# Shaping a nanobody against a Bacillus YppE family protein

The target is a YppE family protein from Bacillus.

Target sequence: MDNNQLYLDTKQLIQYNQKLSEIFTQIKTANEPADFFGVVKPTADEIWQVLDRWKPQVLDWIKIEKPKYFHPNQIESTCENIQAVSVQAFFPDTKEKRFKELIRSNKYIFDTLIELLEKQEKSQ

Starting nanobody, numbered sequentially along the chain: QVQLVESGGGLVQAGGSLRLSCAASGFTFSINIMYWYRQAPGKEREWVAAIIPSIDRTEYADSVKGRFTISRDNAKNTVYLQMNSLKPEDTAVYYCYVHSSGEYWGQGTQVTVSA

Backbone model:
Amino acid sequence: MDNNQLYLDTKQLIQYNQKLSEIFTQIKTANEPADFFGVVKPTADEIWQVLDRWKPQVLDWIKIEKPKYFHPNQIESTCENIQAVSVQAFFPDTKEKRFKELIRSNKYIFDTLIELLEKQEKSQ
Amino acid sequence: QVQLVESGGGLVQAGGSLRLSCAASGFTFSINIMYWYRQAPGKEREWVAAIIPSIDRTEYADSVKGRFTISRDNAKNTVYLQMNSLKPEDTAVYYCYVHSSGEYWGQGTQVTVSA
């Protein structure tokens, strides 16, 4: 298993998650949704392609390393959350509290994985 | 395993109607965006419609707005495309598509609109 790709993809997902939060702030201020075909779909597709590569890598990593307090169910939920927020960010009538909860939850999972991967690297 | 199976295609005269169905399985149907695409002979596959549960919206390509309607039945895990006022230019293989832990396409269903 190449943990370097898992690390890089996780870093990329952190950046996308933060960008989605910034997009939502701009969308709420403008109070106008983005064009679905021209803006939303291309952005979501880009993020989801990374997510598709990331998910099997992290699930395989969990199976091998068996980290404490880091479980496959959290990965499944995070994937669903990212897929949802990558669309919801572009619509001003999205419930802000729930959106921010999902962004925060996603960040927690990604940060936790980065920390575990960095600890593993130092132990070598 | 994700599966998408289209049905309902056929031969119809211009001005007629058809309803396509896509039976879906192997993923959480109710939360995923479902799409219809089509591919005419010698052309690239193009987007037709999307139904987007997370924001409760439907979206359409300009060429089909007002004529086509996408809908879904969560109890049957099925997405539909109602095609009215069909034109010869609508002749294509129609595909159901979902992105759920990967990209998945159905086998397609042929729609042929005669003048």

All structures and binding effects described here are computed predictions rather than measurements.

## Step 1: Y35I/A50L

What happens when Y35I in CDR1 joins A50L in CDR2? The predicted effect is positive. Binder Y35 lay against target F36 and K41, whereas I35 meets target F37. Binder L50 reaches both phenylalanines, where alanine reached only F36. The pose shifts, bringing binder I33 onto target F36 and V87 and breaking a hydrogen bond from binder Y37 to target K41. Better hydrophobic coverage of the two rings may explain the gain. Both mutations enter the working design.

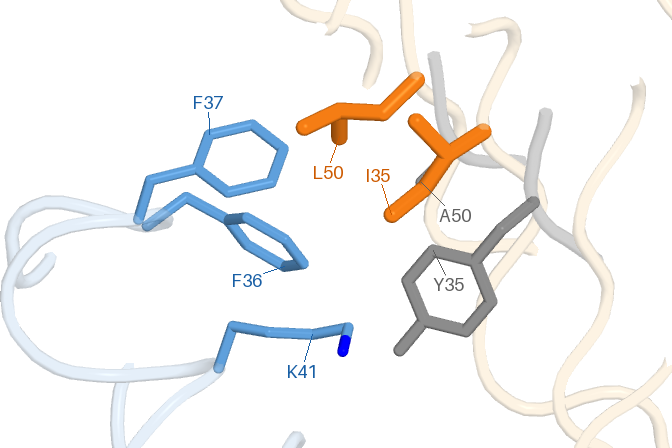
Y35I/A50L beside target F36, F37 and K41, with old side chains gray, new ones orange and target residues blue. These views use one predicted model apiece and draw its polar contacts as dashes; a bond that most other predictions lack is treated as absent in the text.

## Step 2: Y97Q/H99V

How does CDR3 respond to Y97Q/H99V? The modelled interaction gets much weaker. Binder Y97 rested against target K41, which glutamine only grazes. Binder V99 meets K41 but gives up histidine's contacts with target W48 and Q83. Removing two rings probably costs useful packing surface, and neither mutation is kept.

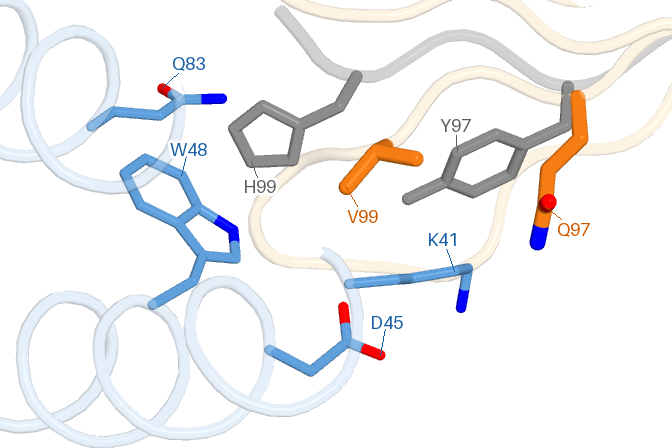
Y97Q/H99V with target K41, D45, W48 and Q83.

## Step 3: S30R/I35T/S101A

What about S30R/I35T/S101A, spanning CDR1 and CDR3? The result is a large predicted loss. Binder S30 and S101 made backbone hydrogen bonds to target E80 and Q83, respectively, and binder I35 touched target F37. The variant cannot be placed reliably, so no new contacts can explain the loss.

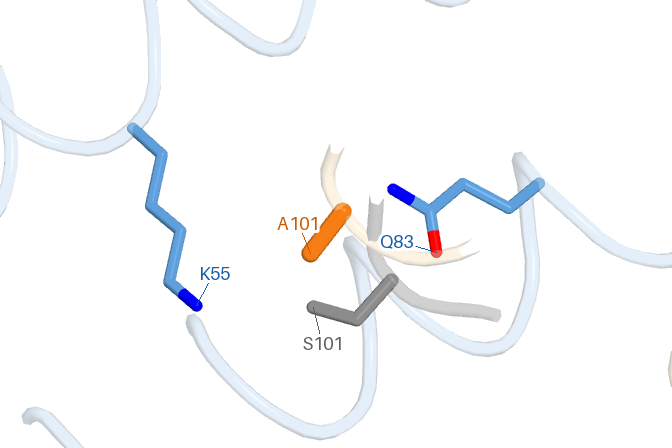
S101A near target K55 and Q83, with the variant laid onto the earlier pose.

## Step 4: N32L/L50A

Does N32L/L50A, adding a leucine in CDR1 and removing one in CDR2, help or hurt? It gives a much poorer predicted binder. Binder L32 settles against target W48 and Q83, where asparagine made little contact, but position 50 loses target F36. The new packing apparently cannot make up for uncovering that ring.

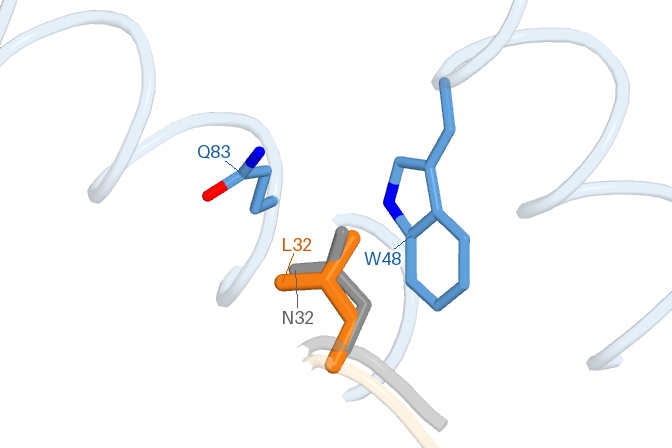
N32L near target W48 and Q83, with the old binder laid onto the new pose.

## Step 5: I52L/S54M

What does I52L/S54M do in CDR2? Its predicted effect is strongly negative. Binder I52 touched target F36, V87 and F91, and leucine keeps only the two rings. Binder M54 merely brushes target A84 and Q88. Isoleucine's branching may fit this patch better, although the two mutations are not tested separately.

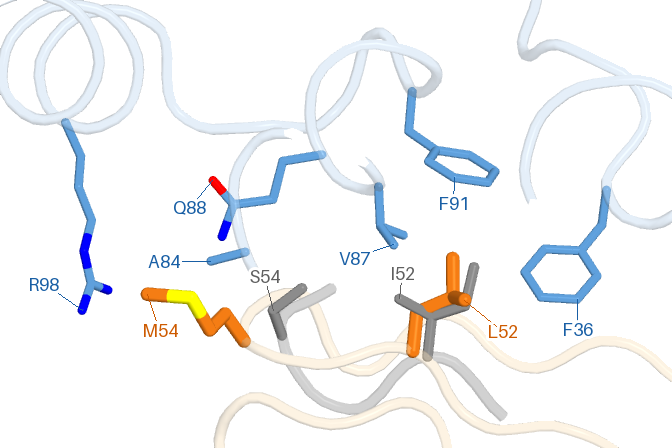
I52L/S54M among target F36, A84, V87, Q88 and F91.

## Step 6: I55L/R57K/S101A

How do the conservative mutations I55L/R57K/S101A fare in CDR2 and CDR3? The modelled interaction gets weaker. Binder L55 adds target Q88 and T94 to its F91 contact, and binder K57 trades target P33 for a salt bridge with D93. Position 101 loses its backbone hydrogen bond to target Q83. Alanine retains the same backbone groups, so a local shift may be responsible for that break.

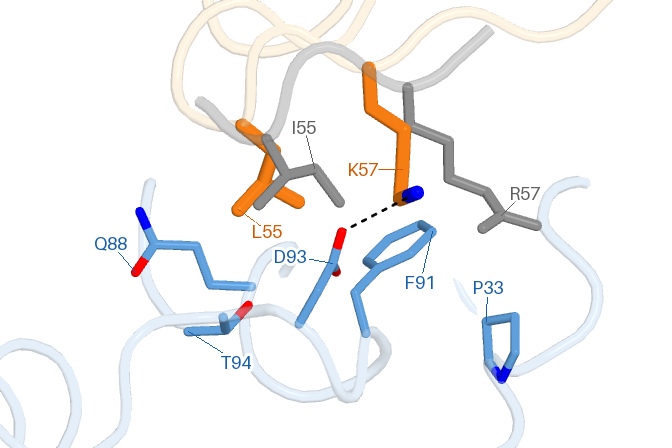
I55L/R57K with target P33, Q88, F91, D93 and T94.

## Step 7: R57L/H99I

What if R57L/H99I puts aliphatic side chains into CDR2 and CDR3? A large predicted loss follows. Binder R57 lay against target P33 and F91, and binder H99 against target W48 and Q83. With no trustworthy pose for the variant, the cause stays open.

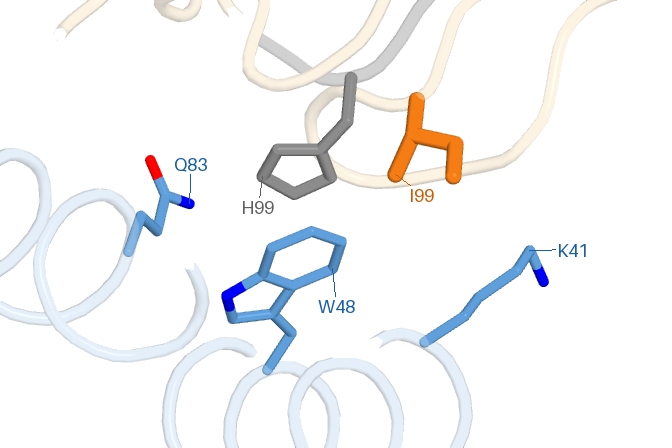
H99I with target K41, W48 and Q83.

## Step 8: S54P/I55T

How does CDR2 take S54P/I55T? The predicted effect is sharply negative. Binder P54 gains contact with target Q88, but binder T55 leaves target F91 and only skims D93. A small polar side chain is probably a poor partner for the ring that isoleucine covered.

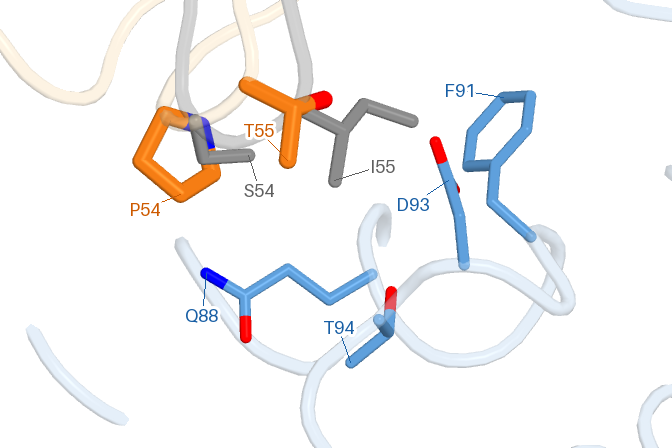
S54P/I55T beside target Q88, F91, D93 and T94.

## Step 9: I35L/S54I/S101F

What comes of I35L/S54I/S101F, one mutation in each CDR? The variant is a far poorer predicted binder. Binder L35 still meets target F37, and binder I54 reaches target Q88. Binder F101 spreads over target W48, L51, D52 and Q83, but the backbone hydrogen bond to Q83 disappears. With so much packing added, the contacts do not readily explain the size of the loss.

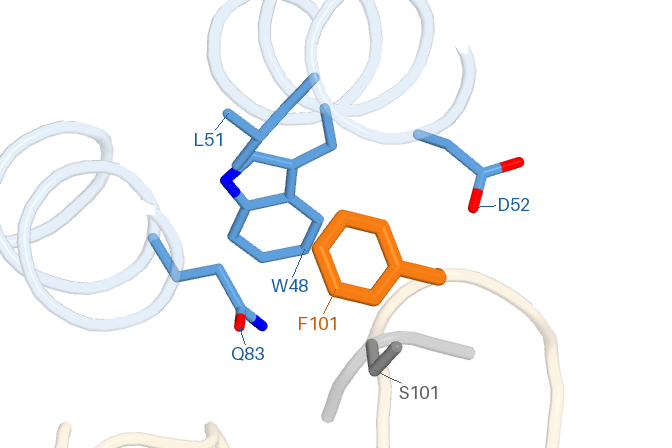
S101F near target W48, L51, D52 and Q83, with the old binder laid onto the new pose.

## Step 10: Y97D/S101N

Where does the polar pair Y97D/S101N in CDR3 lead? It leads to a predicted loss. Binder D97 forms a salt bridge with target K41 but also sits near the negative target D45, which may offset the attraction. Binder N101 makes a backbone hydrogen bond to D45. The pose moves, separating binder I33 from target V87 and binder I52 from target F91.

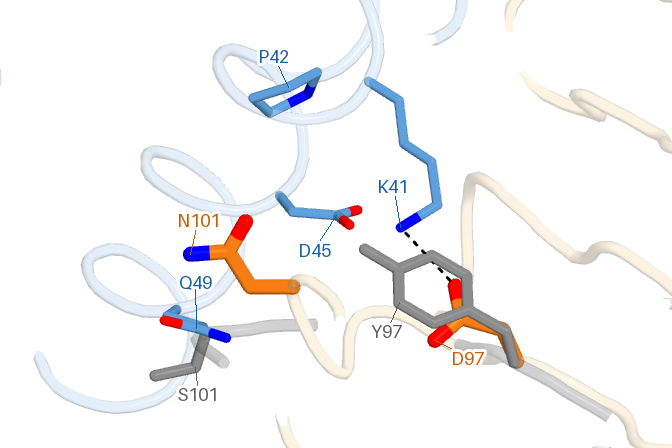
Y97D/S101N near target K41, P42, D45 and Q49, with the old binder laid onto the new pose.

## Step 11: N32D/L50T/Y97F

What does N32D/L50T/Y97F do across the three loops? The modelled interaction becomes far weaker. The variant's placement is too uncertain to read contacts from. Threonine may be a poor substitute for binder L50 against target F36 and F37, but that is only a chemical guess.

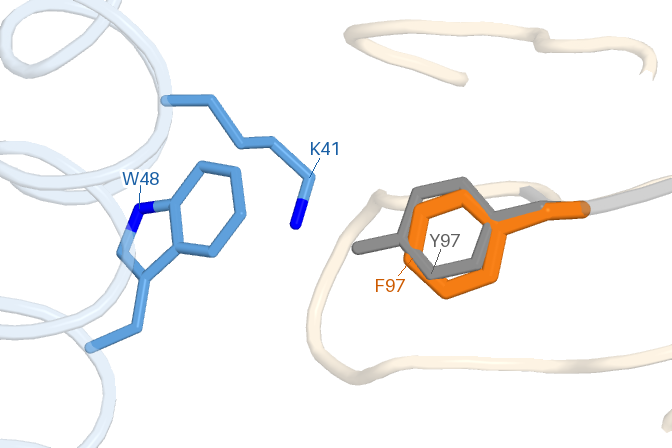
Y97F near target K41 and W48, with the variant laid onto the earlier pose.

## Step 12: F29D/I55L/R57H

How does F29D/I55L/R57H fare in CDR1 and CDR2? It makes a better predicted binder. Binder L55 and H57 both stay on target F91, with L55 adding target T94 and H57 giving up target P33. Elsewhere, binder S54 gains a hydrogen bond to target Q88, and binder N32 and I33 reach target Q83 and K41, respectively.

Binder D29 touches target E80, as phenylalanine did, but now brings like charges together. A closer overall fit may outweigh that repulsion. No single mutation can take the credit, and I55L is also part of the loss in step 6. All three join the working design.

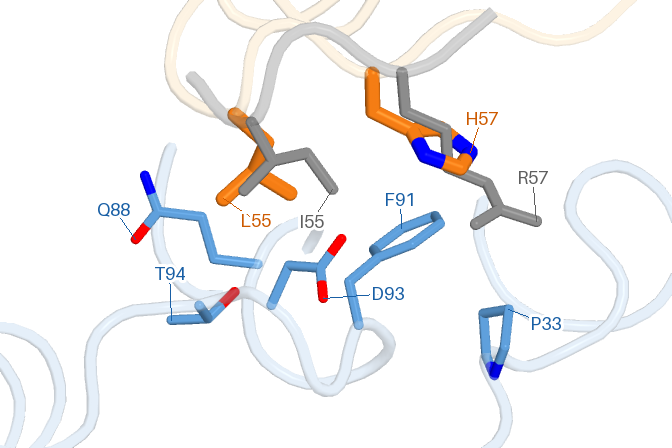
I55L/R57H with target P33, Q88, F91, D93 and T94.

## Step 13: N32D/I33L/L50F

What happens when CDR1 and CDR2 of this working design receive N32D/I33L/L50F? The predicted effect is negative. Positions 32 and 50 keep their partners, but binder L33 loses target W48 and V87, and binder I52 comes off target F36. As in step 5, leucine seems unable to copy isoleucine's fit.

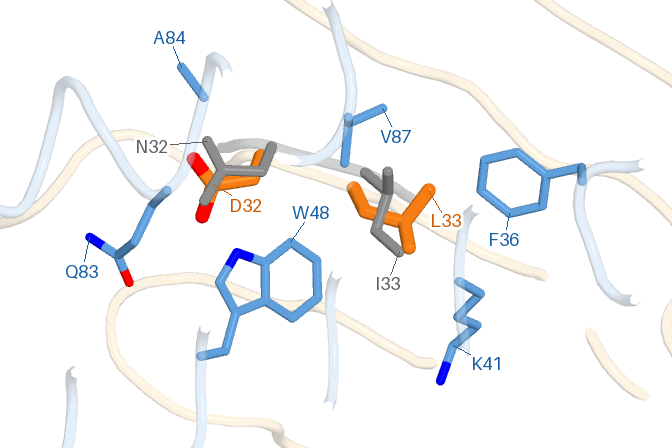
N32D/I33L among target F36, K41, W48, Q83 and V87.

## Step 14: L50A/H99K/E103R

What about L50A/H99K/E103R, which trims CDR2 and makes CDR3 more positive? The predicted loss is large. Binder R103 replaces a likely repulsion from target D45 with a salt bridge to target D52. However, binder K99 loses target Q83, and binder I33 and Y97 both leave target K41. Binder A50 still touches target F36 and F37, though it presumably covers less of them.

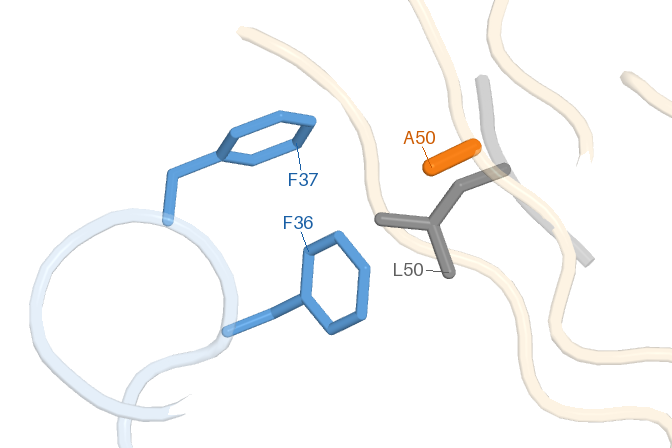
L50A beside target F36 and F37.

## Step 15: I35Q/S54L/S101Y

Which way does I35Q/S54L/S101Y, touching all three loops, move the design? The modelled interaction weakens greatly. Binder Y101 gains packing against target L51, D52 and Q83. But binder Q35 hardly reaches target F37, and position 54 loses its hydrogen bond to target Q88. Polarity looks misplaced in both spots, added beside a ring and removed beside an amide.

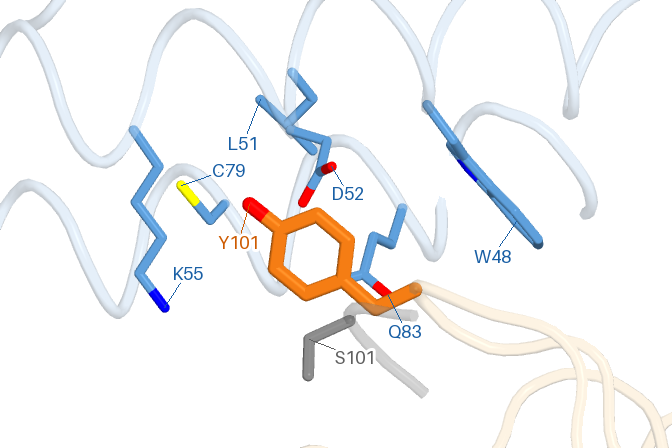
S101Y among target W48, L51, D52, K55 and Q83.

## Step 16: D29F/L50A/H57R

What if D29F/L50A/H57R restores three starting residues in CDR1 and CDR2? The predicted effect is strongly negative. Binder R57 gains a salt bridge with target D93, but binder F29 finds no lasting partner. Binder A50 loses target F36, and binder I52 loses target F91. Thinner coverage of these rings is a plausible cause, and the working design stays unchanged.

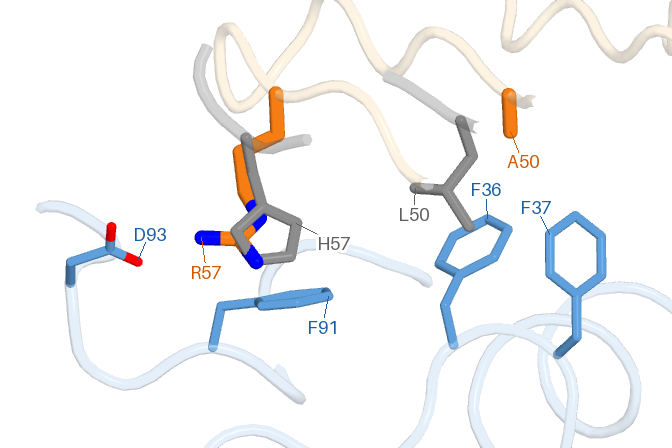
L50A/H57R with target F36, F37, F91 and D93.

## What this target wants from a binder

The best design comes from step 12. It carries F29D/Y35I/A50L/I55L/R57H and is a much better predicted binder than the start, with a confidently modelled interface.

Final sequence: QVQLVESGGGLVQAGGSLRLSCAASGFTDSINIMIWYRQAPGKEREWVALIIPSLDHTEYADSVKGRFTISRDNAKNTVYLQMNSLKPEDTAVYYCYVHSSGEYWGQGTQVTVSA

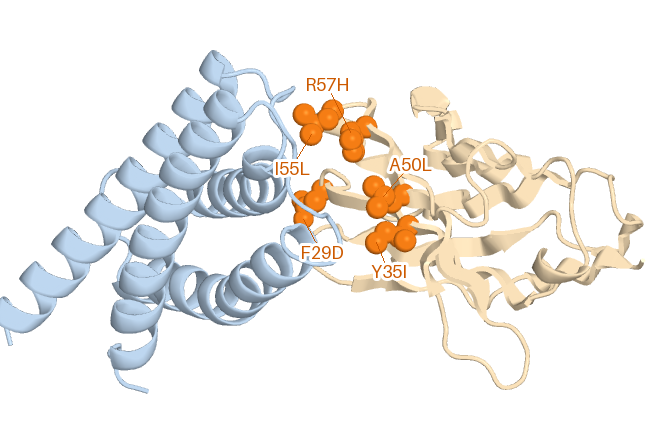
The final complex, with the target pale blue, the binder pale orange and side chains that differ from the start as orange spheres.

The predictions favor closely fitted hydrophobic side chains over target F36, F37, V87 and F91. Binder I33, I35, L50, I52 and L55 supply them, helped by framework W47 on target F37 and binder H57 on target F91. Around this core, they favor binder Y97's ring against target K41, binder H99's ring against target W48 and Q83, and a small hydrogen-bonding serine at binder position 54 facing target Q88.

Because mutations always come in groups, lessons about single positions remain inferences. Still, the predictions disfavor alanine at binder position 50, polar residues at 35, 50 or 55, leucine at 33 or 52, and replacements of S54 or H99. Neither a new salt bridge nor a large ring at position 101 rescues any variant, while the best design tolerates like charges near target E80 and D45. Above all, the predictions favor a binder shaped to cover the target's aromatic patch.